The target is a thioesterase domain-containing protein.

Target sequence: MTENNTQHAPVRAAAPTTLTAEEIKAQLTESGIPEHLHPYFPRGLGELIPAMGIKFQELTAERTVATMPVAGNTQPIGLLHGGANVVLAETLGSLSAGVHGGEDLVAVGVDINATHVRPAVSGVVTATCTAVKLGRTLCIHSIDIVDERGRTTCTARITNMLIPRPTA

Starting binder sequence: SSFTEEYEGDDGSRVTATYDDGTLTLSGTNSEYSLSATLYDIDEDRAREIARDFADDVGDDPREIRQ

This is the structural model for those sequences.
């Protein structure tokens, strides 16, 4: 009766693929990266940003705003994973620092500090990243993450240094 | 090769840069923050440039302090 017990190879996560220029442009557009900043992403957004569903509403060196869904980013009992808040904060701060550094400098993370003050159980959280310091070698950003009611779920601070790109 | 440089800004800020054979360690403090960072695989000339730029970022008109 249940006739076709189809034998499939186990479904495995596909290895990361190199995106075409068209695929990169589509990814950046769908994620909300402003068009004038697309040259900052010659290889796209990597795997984590799209996988976490992060979408940008604003991206500058001084201020970055992005959202992240709870769904797909939960910890074992169904709340938004605290570490997902940290990834969101890291992402916004690192990208903002990279915008400040431009073509000749690369942002490298020094540290991040985060305090989790309220769980998020559903919907979308919104992170606002604001520059504390935009220097020649030093960028410091503050990140505040809120739930859909505007309540703070996490506050963070990240330090990036800007260094010359390595030569081969 | 190695060096140690210390800076004091007009705002009371302090920066220390220590370089040893490709590794640059930076420490800075002012009225708003304190931080430290370690950078690897930096040649000495680049490390000195980074140290001075870092001091300028942390402090107001920093001056090197003699030992």
């Amino acid at each position: 009766m249940t006739e076709n017990n189809t034998q499939h190879a186990p479904v495995r996560a596909a290895a990361p693929t190199t995106l075409t220029a068209e695929e990169i442009k589509a990814q950046l557009t769908e994620s909300g990266i402003p068009e004038h900043l697309h040259p900052y992403f010659p290889r796209g957004l990597g795997e984590l940003i799209p996988a976490m569903g992060i979408k940008f509403q604003e991206l500058t060196a001084e201020r970055t705003v992005a959202t992240m869904p709870v769904a797909g980013n939960t910890q074992p009992i169904g709340l938004l994973h605290g570490g997902a808040n940290v990834v969101l904060a890291e992402t916004l701060g690192s990208l903002s620092a990279g915008v400040h550094g431009g073509e000749d400098l690369v942002a490298v993370g020094v540290d991040i500090n985060a305090t989790h003050v309220r769980p998020a159980v559903s919907g979308v959280v919104t992170a606002t990243c604001t520059a504390v310091k935009l220097g020649r070698t030093l960028c410091i950003h503050s990140i505040d993450i809120v739930d859909e009611r505007g309540r703070t779920t996490c506050t963070a601070r990240i330090t990036n240094m800007l260094i010359p790109r390595p030569t081969a | 090769s190695s060096f140690t440089e210390e800076y004091e800004g007009d705002d009371g800020s302090r920066v220390t840069a220590t370089y040893d054979d490709g590794t640059l360690t930076l420490s800075g403090t002012n009225s708003e923050y304190s931080l430290s960072a370690t950078l690897y695989d930096i040649d000495e000339d680049r490390a000195r440039e980074i140290a001075r730029d870092f001091a300028d970022d942390v402090g107001d008109d920093p001056r090197e302090i003699r030992q």

All structures and outcomes described here are computed predictions, and none has been measured.

## Variant 1: Asp53Ser

Asp53, on the binder's helix, forms a salt bridge with target Arg136 and rests against target Thr137. Swapping it for serine is predicted to be tolerated, with no real change, so the starting design remains the current lead. Ser53 hydrogen-bonds to target Thr137, while binder Asp57 loses its bond to that side chain. The salt bridge appears dispensable here.

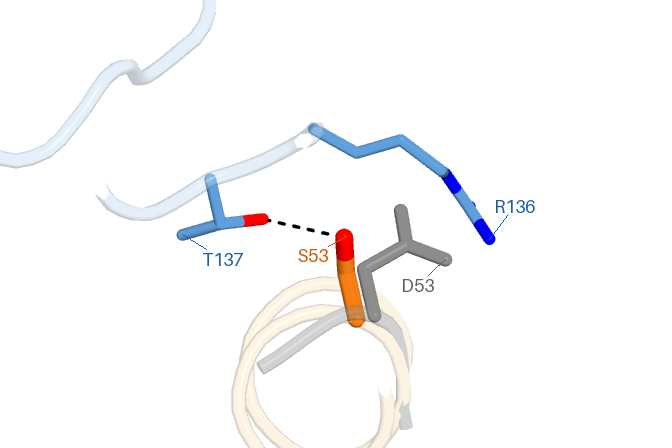
Asp53Ser beside target Arg136 and Thr137, with the old side chain gray, the new one orange and target residues blue. Only one of the repeated predictions is pictured each time, with dashes for its possible hydrogen bonds; the description keeps to bonds found in a majority of the models.

## Variant 2: Leu26Phe, Ala37Leu, Leu39Arg, Phe54Trp

On the binder's strands, Leu26, Ala37 and Leu39 touch target Met161, Val110 and Ile163, respectively, and its helix residue Phe54 also meets Met161. With all four swapped, predicted affinity is lower. No reliable binding pose emerges, but four larger side chains, one of them charged, may fit this hydrophobic patch poorly.

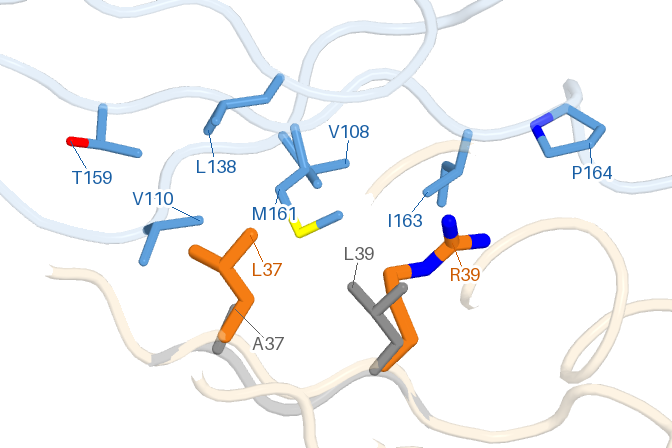
Ala37Leu and Leu39Arg overlaid on the earlier design's pose, near target Val110, Met161 and Ile163.

## Variant 3: Ile50Tyr

Ile50, on the binder's helix, only grazes target Thr137, Met161 and Pro164. Tyrosine here is computed to be favorable, and this variant becomes the current lead.

Tyr50 hydrogen-bonds to the backbone of target Thr137 and Leu162 and lies against Thr137, Met161 and Ile163. The ring probably fills space that isoleucine leaves open, while carrying a hydroxyl within reach of the backbone. Contact with target Leu138 also shifts from binder Tyr33 and Leu35 to Phe54.

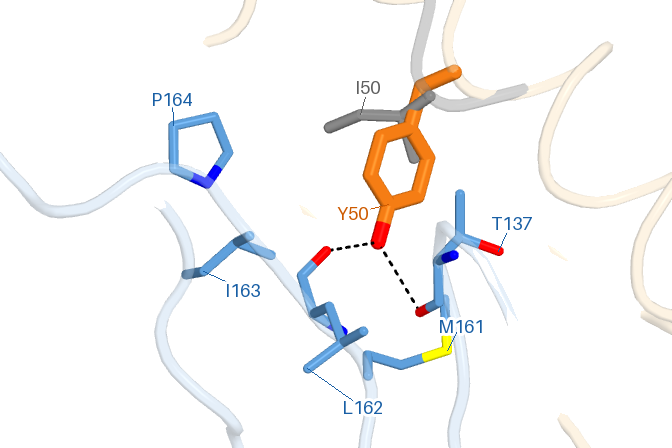
Ile50Tyr among target Thr137, Met161, Leu162 and Ile163.

## Variant 4: Ala37Val, Arg46Glu, Tyr50Ile, Asp61Asn

In the current lead, Ala37 touches target Met161, Arg46 skims target Pro164, Tyr50 bonds to the target backbone, and Asp61 has no stable contact. The four swaps are predicted to be severely damaging. The binder cannot be placed with confidence. Losing Tyr50 is a plausible cause, though the other swaps may contribute.

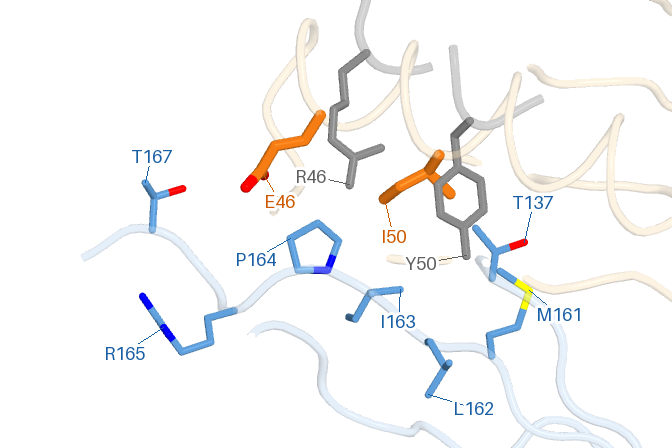
Tyr50Ile and Arg46Glu near target Thr137, Leu162, Pro164 and Arg165.

## Variant 5: Tyr50His

Histidine replaces binder Tyr50, which bridges the backbone of target Thr137 and Leu162. Predicted affinity is lower, so tyrosine stays. His50 touches only target Thr137 and makes neither hydrogen bond. A polar aromatic ring alone seems insufficient, probably because histidine lacks tyrosine's reach.

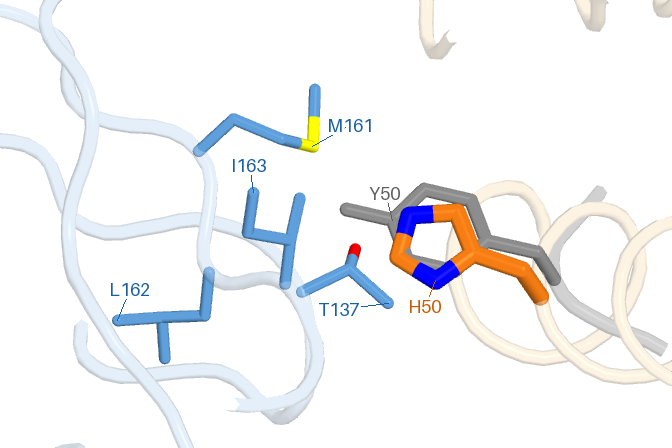
Tyr50His with target Thr137, Met161, Leu162 and Ile163.

## Variant 6: Glu32Leu, Ala37Leu, Phe54Tyr, Asp57Gln

Binder Glu32 brushes target Arg157, Ala37 meets target Met161, and Phe54 covers target Leu138 and Met161. Binder Asp57 hydrogen-bonds to target Lys133 and the backbone from Arg136 to Leu138. The combination is computed to be strongly unfavorable and yields no dependable pose. Aspartate's short carboxylate suits backbone NH groups, so glutamine may disrupt that network, although its effect is not isolated.

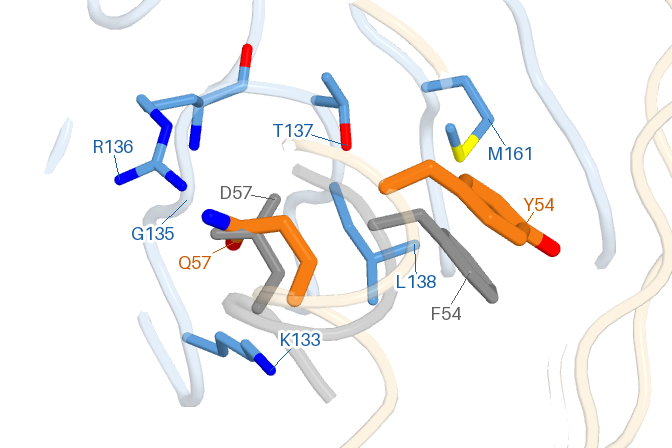
Asp57Gln and Phe54Tyr near target Lys133, Arg136, Thr137, Leu138 and Met161.

## Variant 7: Gln67Glu

Gln67 ends the binder chain and has no lasting contact with the target. Glutamate leaves predicted affinity essentially unchanged and is not carried forward. Glu67 also finds no partner, so the added charge is probably too remote to matter.

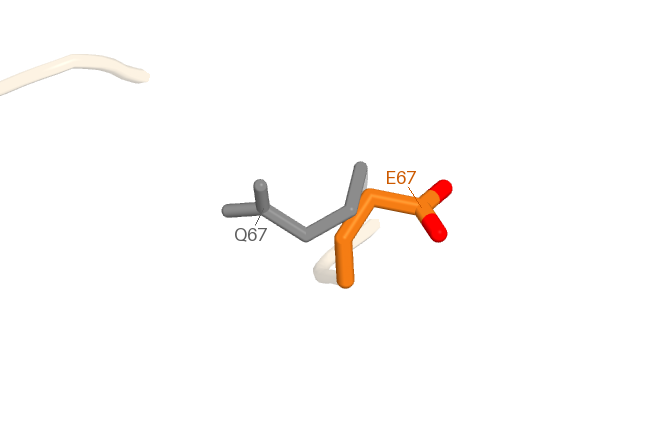
Gln67Glu, with no target residue close enough to draw.

## Variant 8: Leu35Val, Ala37Thr, Glu49Ser, Asp61Asn

On the binder's fourth strand, Leu35 lightly touches target Thr159 and Met161, and Ala37 sits against Met161. Binder Glu49 and Asp61 make no steady contact. Together the swaps are predicted to be highly advantageous, and all four enter the current lead.

Val35 now packs against target Leu138 and Thr159, and Thr37 against target Val110 and Met161. Binder Tyr33 gains target Lys133 and Leu138, while binder Leu39, Phe54 and Asp57 each give up some packing. Valine and threonine branch at the beta carbon and favor strands, so they may steady this strand and improve its fit. Binder Ser49 and Asn61 remain off the interface, but no single swap can take the credit.

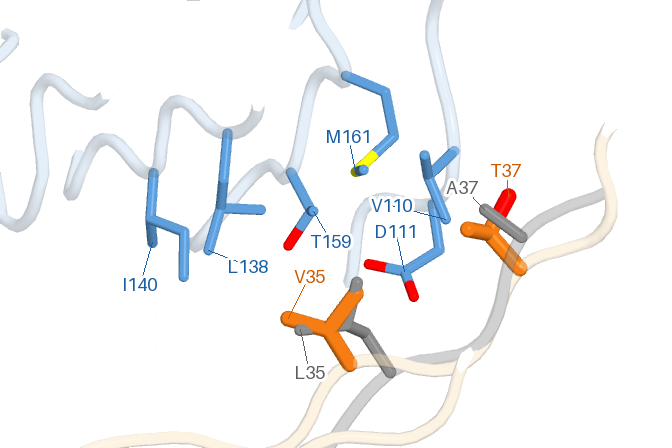
Leu35Val and Ala37Thr facing target Val110, Leu138, Thr159 and Met161.

## Variant 9: Ser36Lys

Binder Ser36 has only glancing contact with target Val110. Lysine is predicted to be tolerated without benefit, so serine is retained. Lys36 makes the same marginal contact. Side chains alternate faces along a strand, which may explain why position 36 engages the target less than its neighbors.

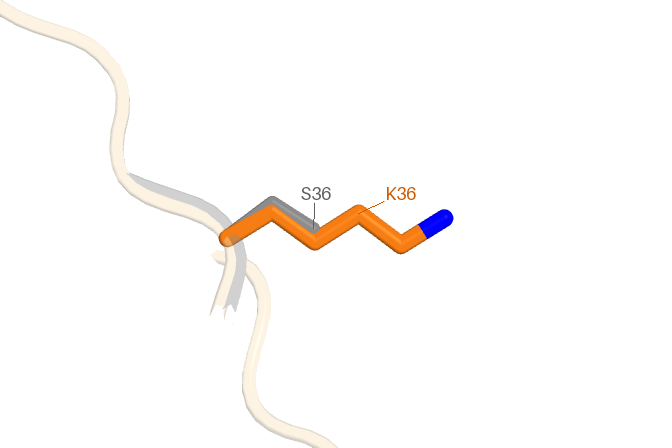
Ser36Lys, with no target residue near enough to show.

## Variant 10: Thr18Glu, Val35Leu, Tyr50Ile, Glu64Leu

Binder Thr18 and Glu64 lack stable contacts, whereas Val35 meets target Leu138 and Thr159, and Tyr50 bonds to target Thr137 and Leu162. Predicted affinity is much lower after these swaps. Leu35 keeps only target Leu138, and Ile50 touches only target Pro164. Binder Glu32 also loses a backbone hydrogen bond to target Arg157. Given variant 3, removing the tyrosine likely explains part of the drop.

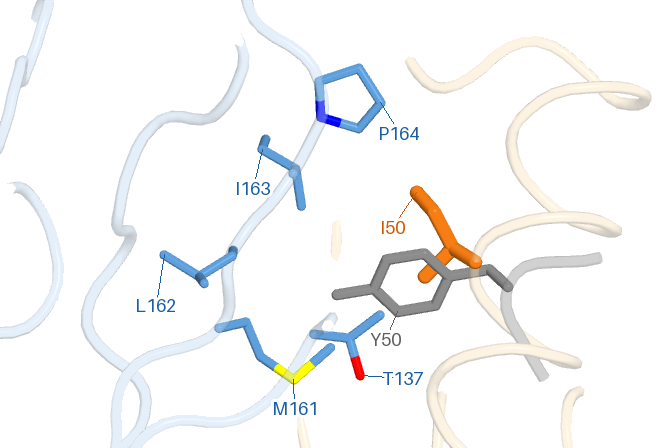
Tyr50Ile beside target Thr137, Leu162 and Pro164.

## Variant 11: Phe54Val

In the current lead, Phe54 lies against target Thr137 and Met161. Valine here is computed to be very unfavorable. Val54 scarcely reaches target Met161, and binder Tyr50, one helical turn away, loses its bonds to the target backbone. The phenyl ring probably fills space that valine cannot, and in this design it may also help position Tyr50.

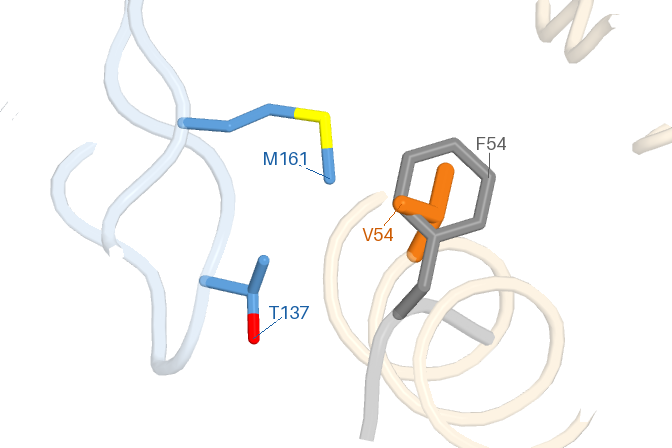
Phe54Val with target Thr137 and Met161.

## Variant 12: Thr4Ser, Tyr33Trp, Ile42Phe, Asp43Ser

Of these binder residues, only the loop residue Tyr33 steadily contacts the target, at Lys133, Leu138 and Ile140. Predicted affinity is higher with the four swaps, making this the current lead.

Trp33 meets the same target residues, perhaps covering them better with its larger ring. Binder Leu39 regains target Ile163, and binder Phe54 and Asp57 regain target Leu138 as Val35 releases it. The other three new residues stay off the interface but could act through the fold, so the gain belongs to the set.

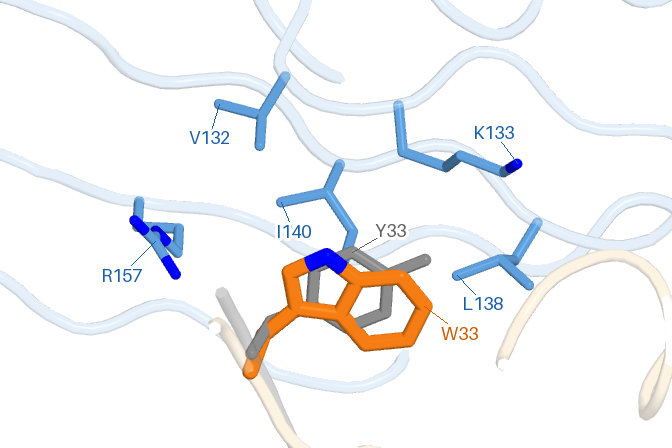
Tyr33Trp near target Lys133, Leu138 and Ile140.

## Variant 13: Leu26Ile, Thr37Tyr, Phe54Met, Asp57Tyr

Binder Leu26 grazes target Met161, which binder Thr37 and Phe54 contact more fully, while Asp57 bonds to the target loop at Arg136 and Thr137. Swapping all four is predicted to be highly damaging. Without a trustworthy pose the cause is uncertain, though bulky tyrosines may not fit where short side chains sat.

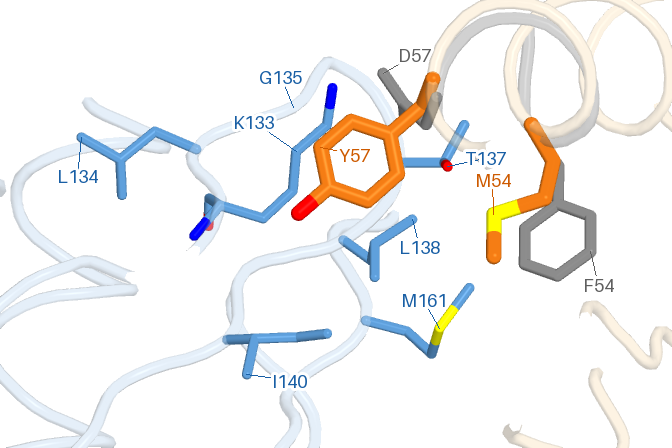
Asp57Tyr and Phe54Met overlaid on the earlier design's pose, near target Lys133, Thr137, Leu138 and Met161.

## Variant 14: Glu32Ile, Tyr50Gln, Asp53His, Asp57Arg

Each of these binder residues has polar partners on the target: Glu32 has Arg157, Tyr50 has Thr137 and Leu162, Asp53 has Arg136, and Asp57 has Lys133, Arg136 and Thr137. The variant is computed to be strongly unfavorable, and its placement is unresolved. Several bonds are at risk together, and binder Arg57 may also be repelled by target Lys133 and Arg136.

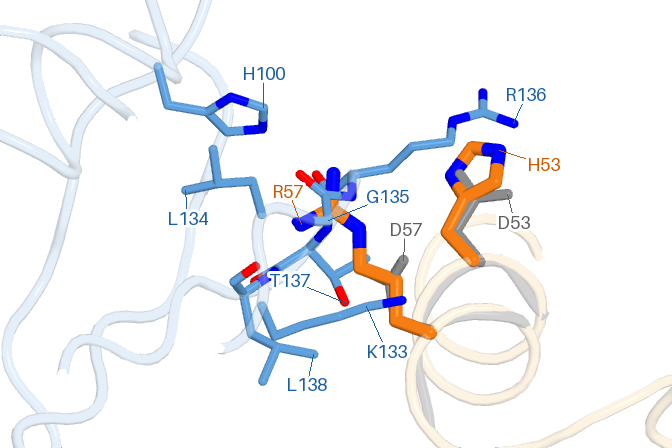
Asp57Arg and Asp53His overlaid on the earlier design's pose, near target Lys133, Arg136 and Thr137.

## Variant 15: Phe54Val with Trp33 present

Binder Phe54 now touches target Thr137, Leu138 and Met161. With valine, predicted affinity is lower, though less sharply than in variant 11. Val54 retains only target Thr137, and this time binder Tyr50 keeps its hydrogen bonds. Lost hydrophobic packing is therefore the likely cost common to both variants.

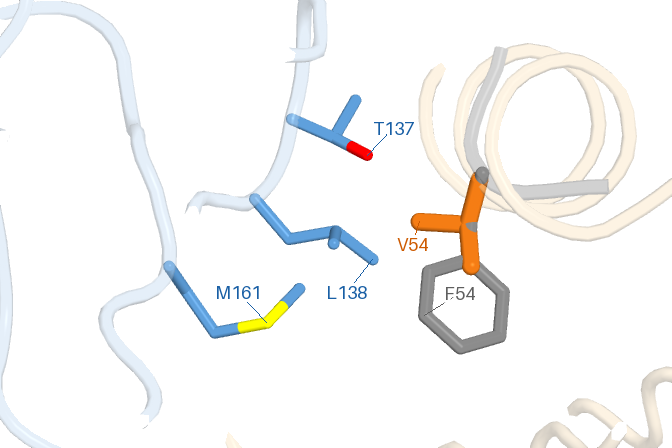
Phe54Val with target Thr137, Leu138 and Met161.

## Variant 16: Thr37Val, Tyr50Met, Asp53Tyr, Glu64Leu

Binder Thr37 touches target Val110 and Met161, Tyr50 bonds to the target backbone, Asp53 pairs with target Arg136, and Glu64 has no steady partner. These swaps are predicted to be severely damaging. Val37 preserves threonine's contacts, and Tyr53 trades the salt bridge for a hydrogen bond and packing. Met50 touches target Thr137 and Ile163 but has no hydroxyl for the backbone bonds, which probably contributes to the loss.

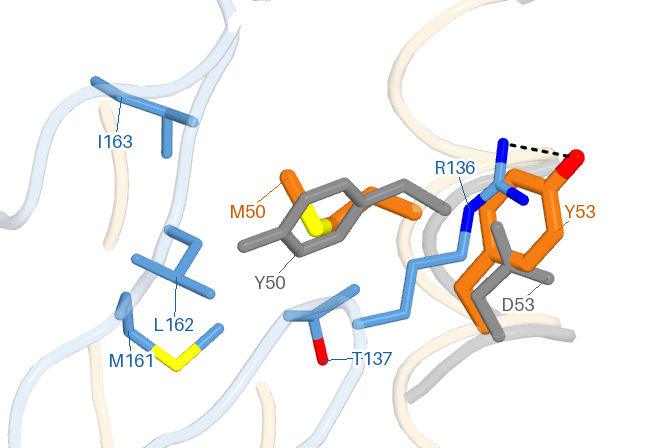
Tyr50Met and Asp53Tyr near target Arg136, Thr137, Leu162 and Ile163.

## The resulting design

Variant 12 is the best overall, with much higher predicted affinity than the start and a confidently modelled interface. It carries Thr4Ser, Tyr33Trp, Leu35Val, Ala37Thr, Ile42Phe, Asp43Ser, Glu49Ser, Ile50Tyr and Asp61Asn.

Final binder sequence: SSFSEEYEGDDGSRVTATYDDGTLTLSGTNSEWSVSTTLYDFSEDRARSYARDFADDVGDNPREIRQ

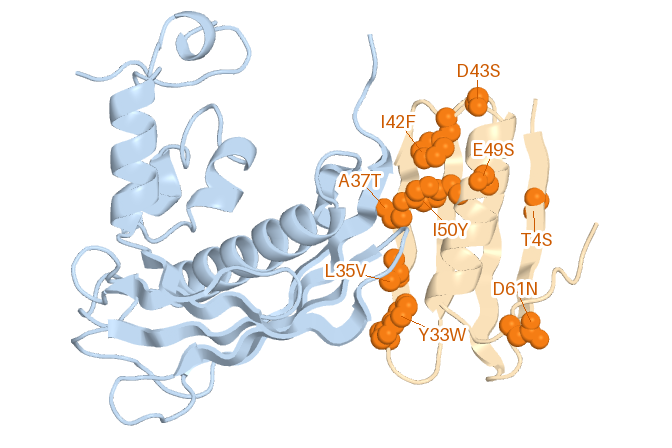
The final complex, with the target pale blue, the binder pale orange and side chains that differ from the start as orange spheres.

## What this target wants

The predictions favor two aromatic residues on the binder's helix, both supported by single swaps. Tyrosine at 50 combines packing with hydrogen bonds to the backbone of target Thr137 and Leu162, and phenylalanine at 54 covers target Thr137, Leu138 and Met161.

Evidence from combined swaps is less direct. It favors aspartate at binder position 57 against the target loop from Gly135 to Thr137, and a large aromatic at 33 over target Lys133, Leu138 and Ile140. Compact, beta-branched residues at 35 and 37 appear to suit target Thr159, Val110 and Met161. Binder Glu32, Leu39 and Asp53 complete the modelled interface, although serine can replace Asp53 in the starting design.

The predictions argue against shortening binder residue 50 or removing its hydroxyl, and against shrinking residue 54. More tentatively, they disfavor bulky side chains at 37 and replacing Asp57 with a larger residue. Adding charge at peripheral positions 36 or 67 brings no predicted benefit.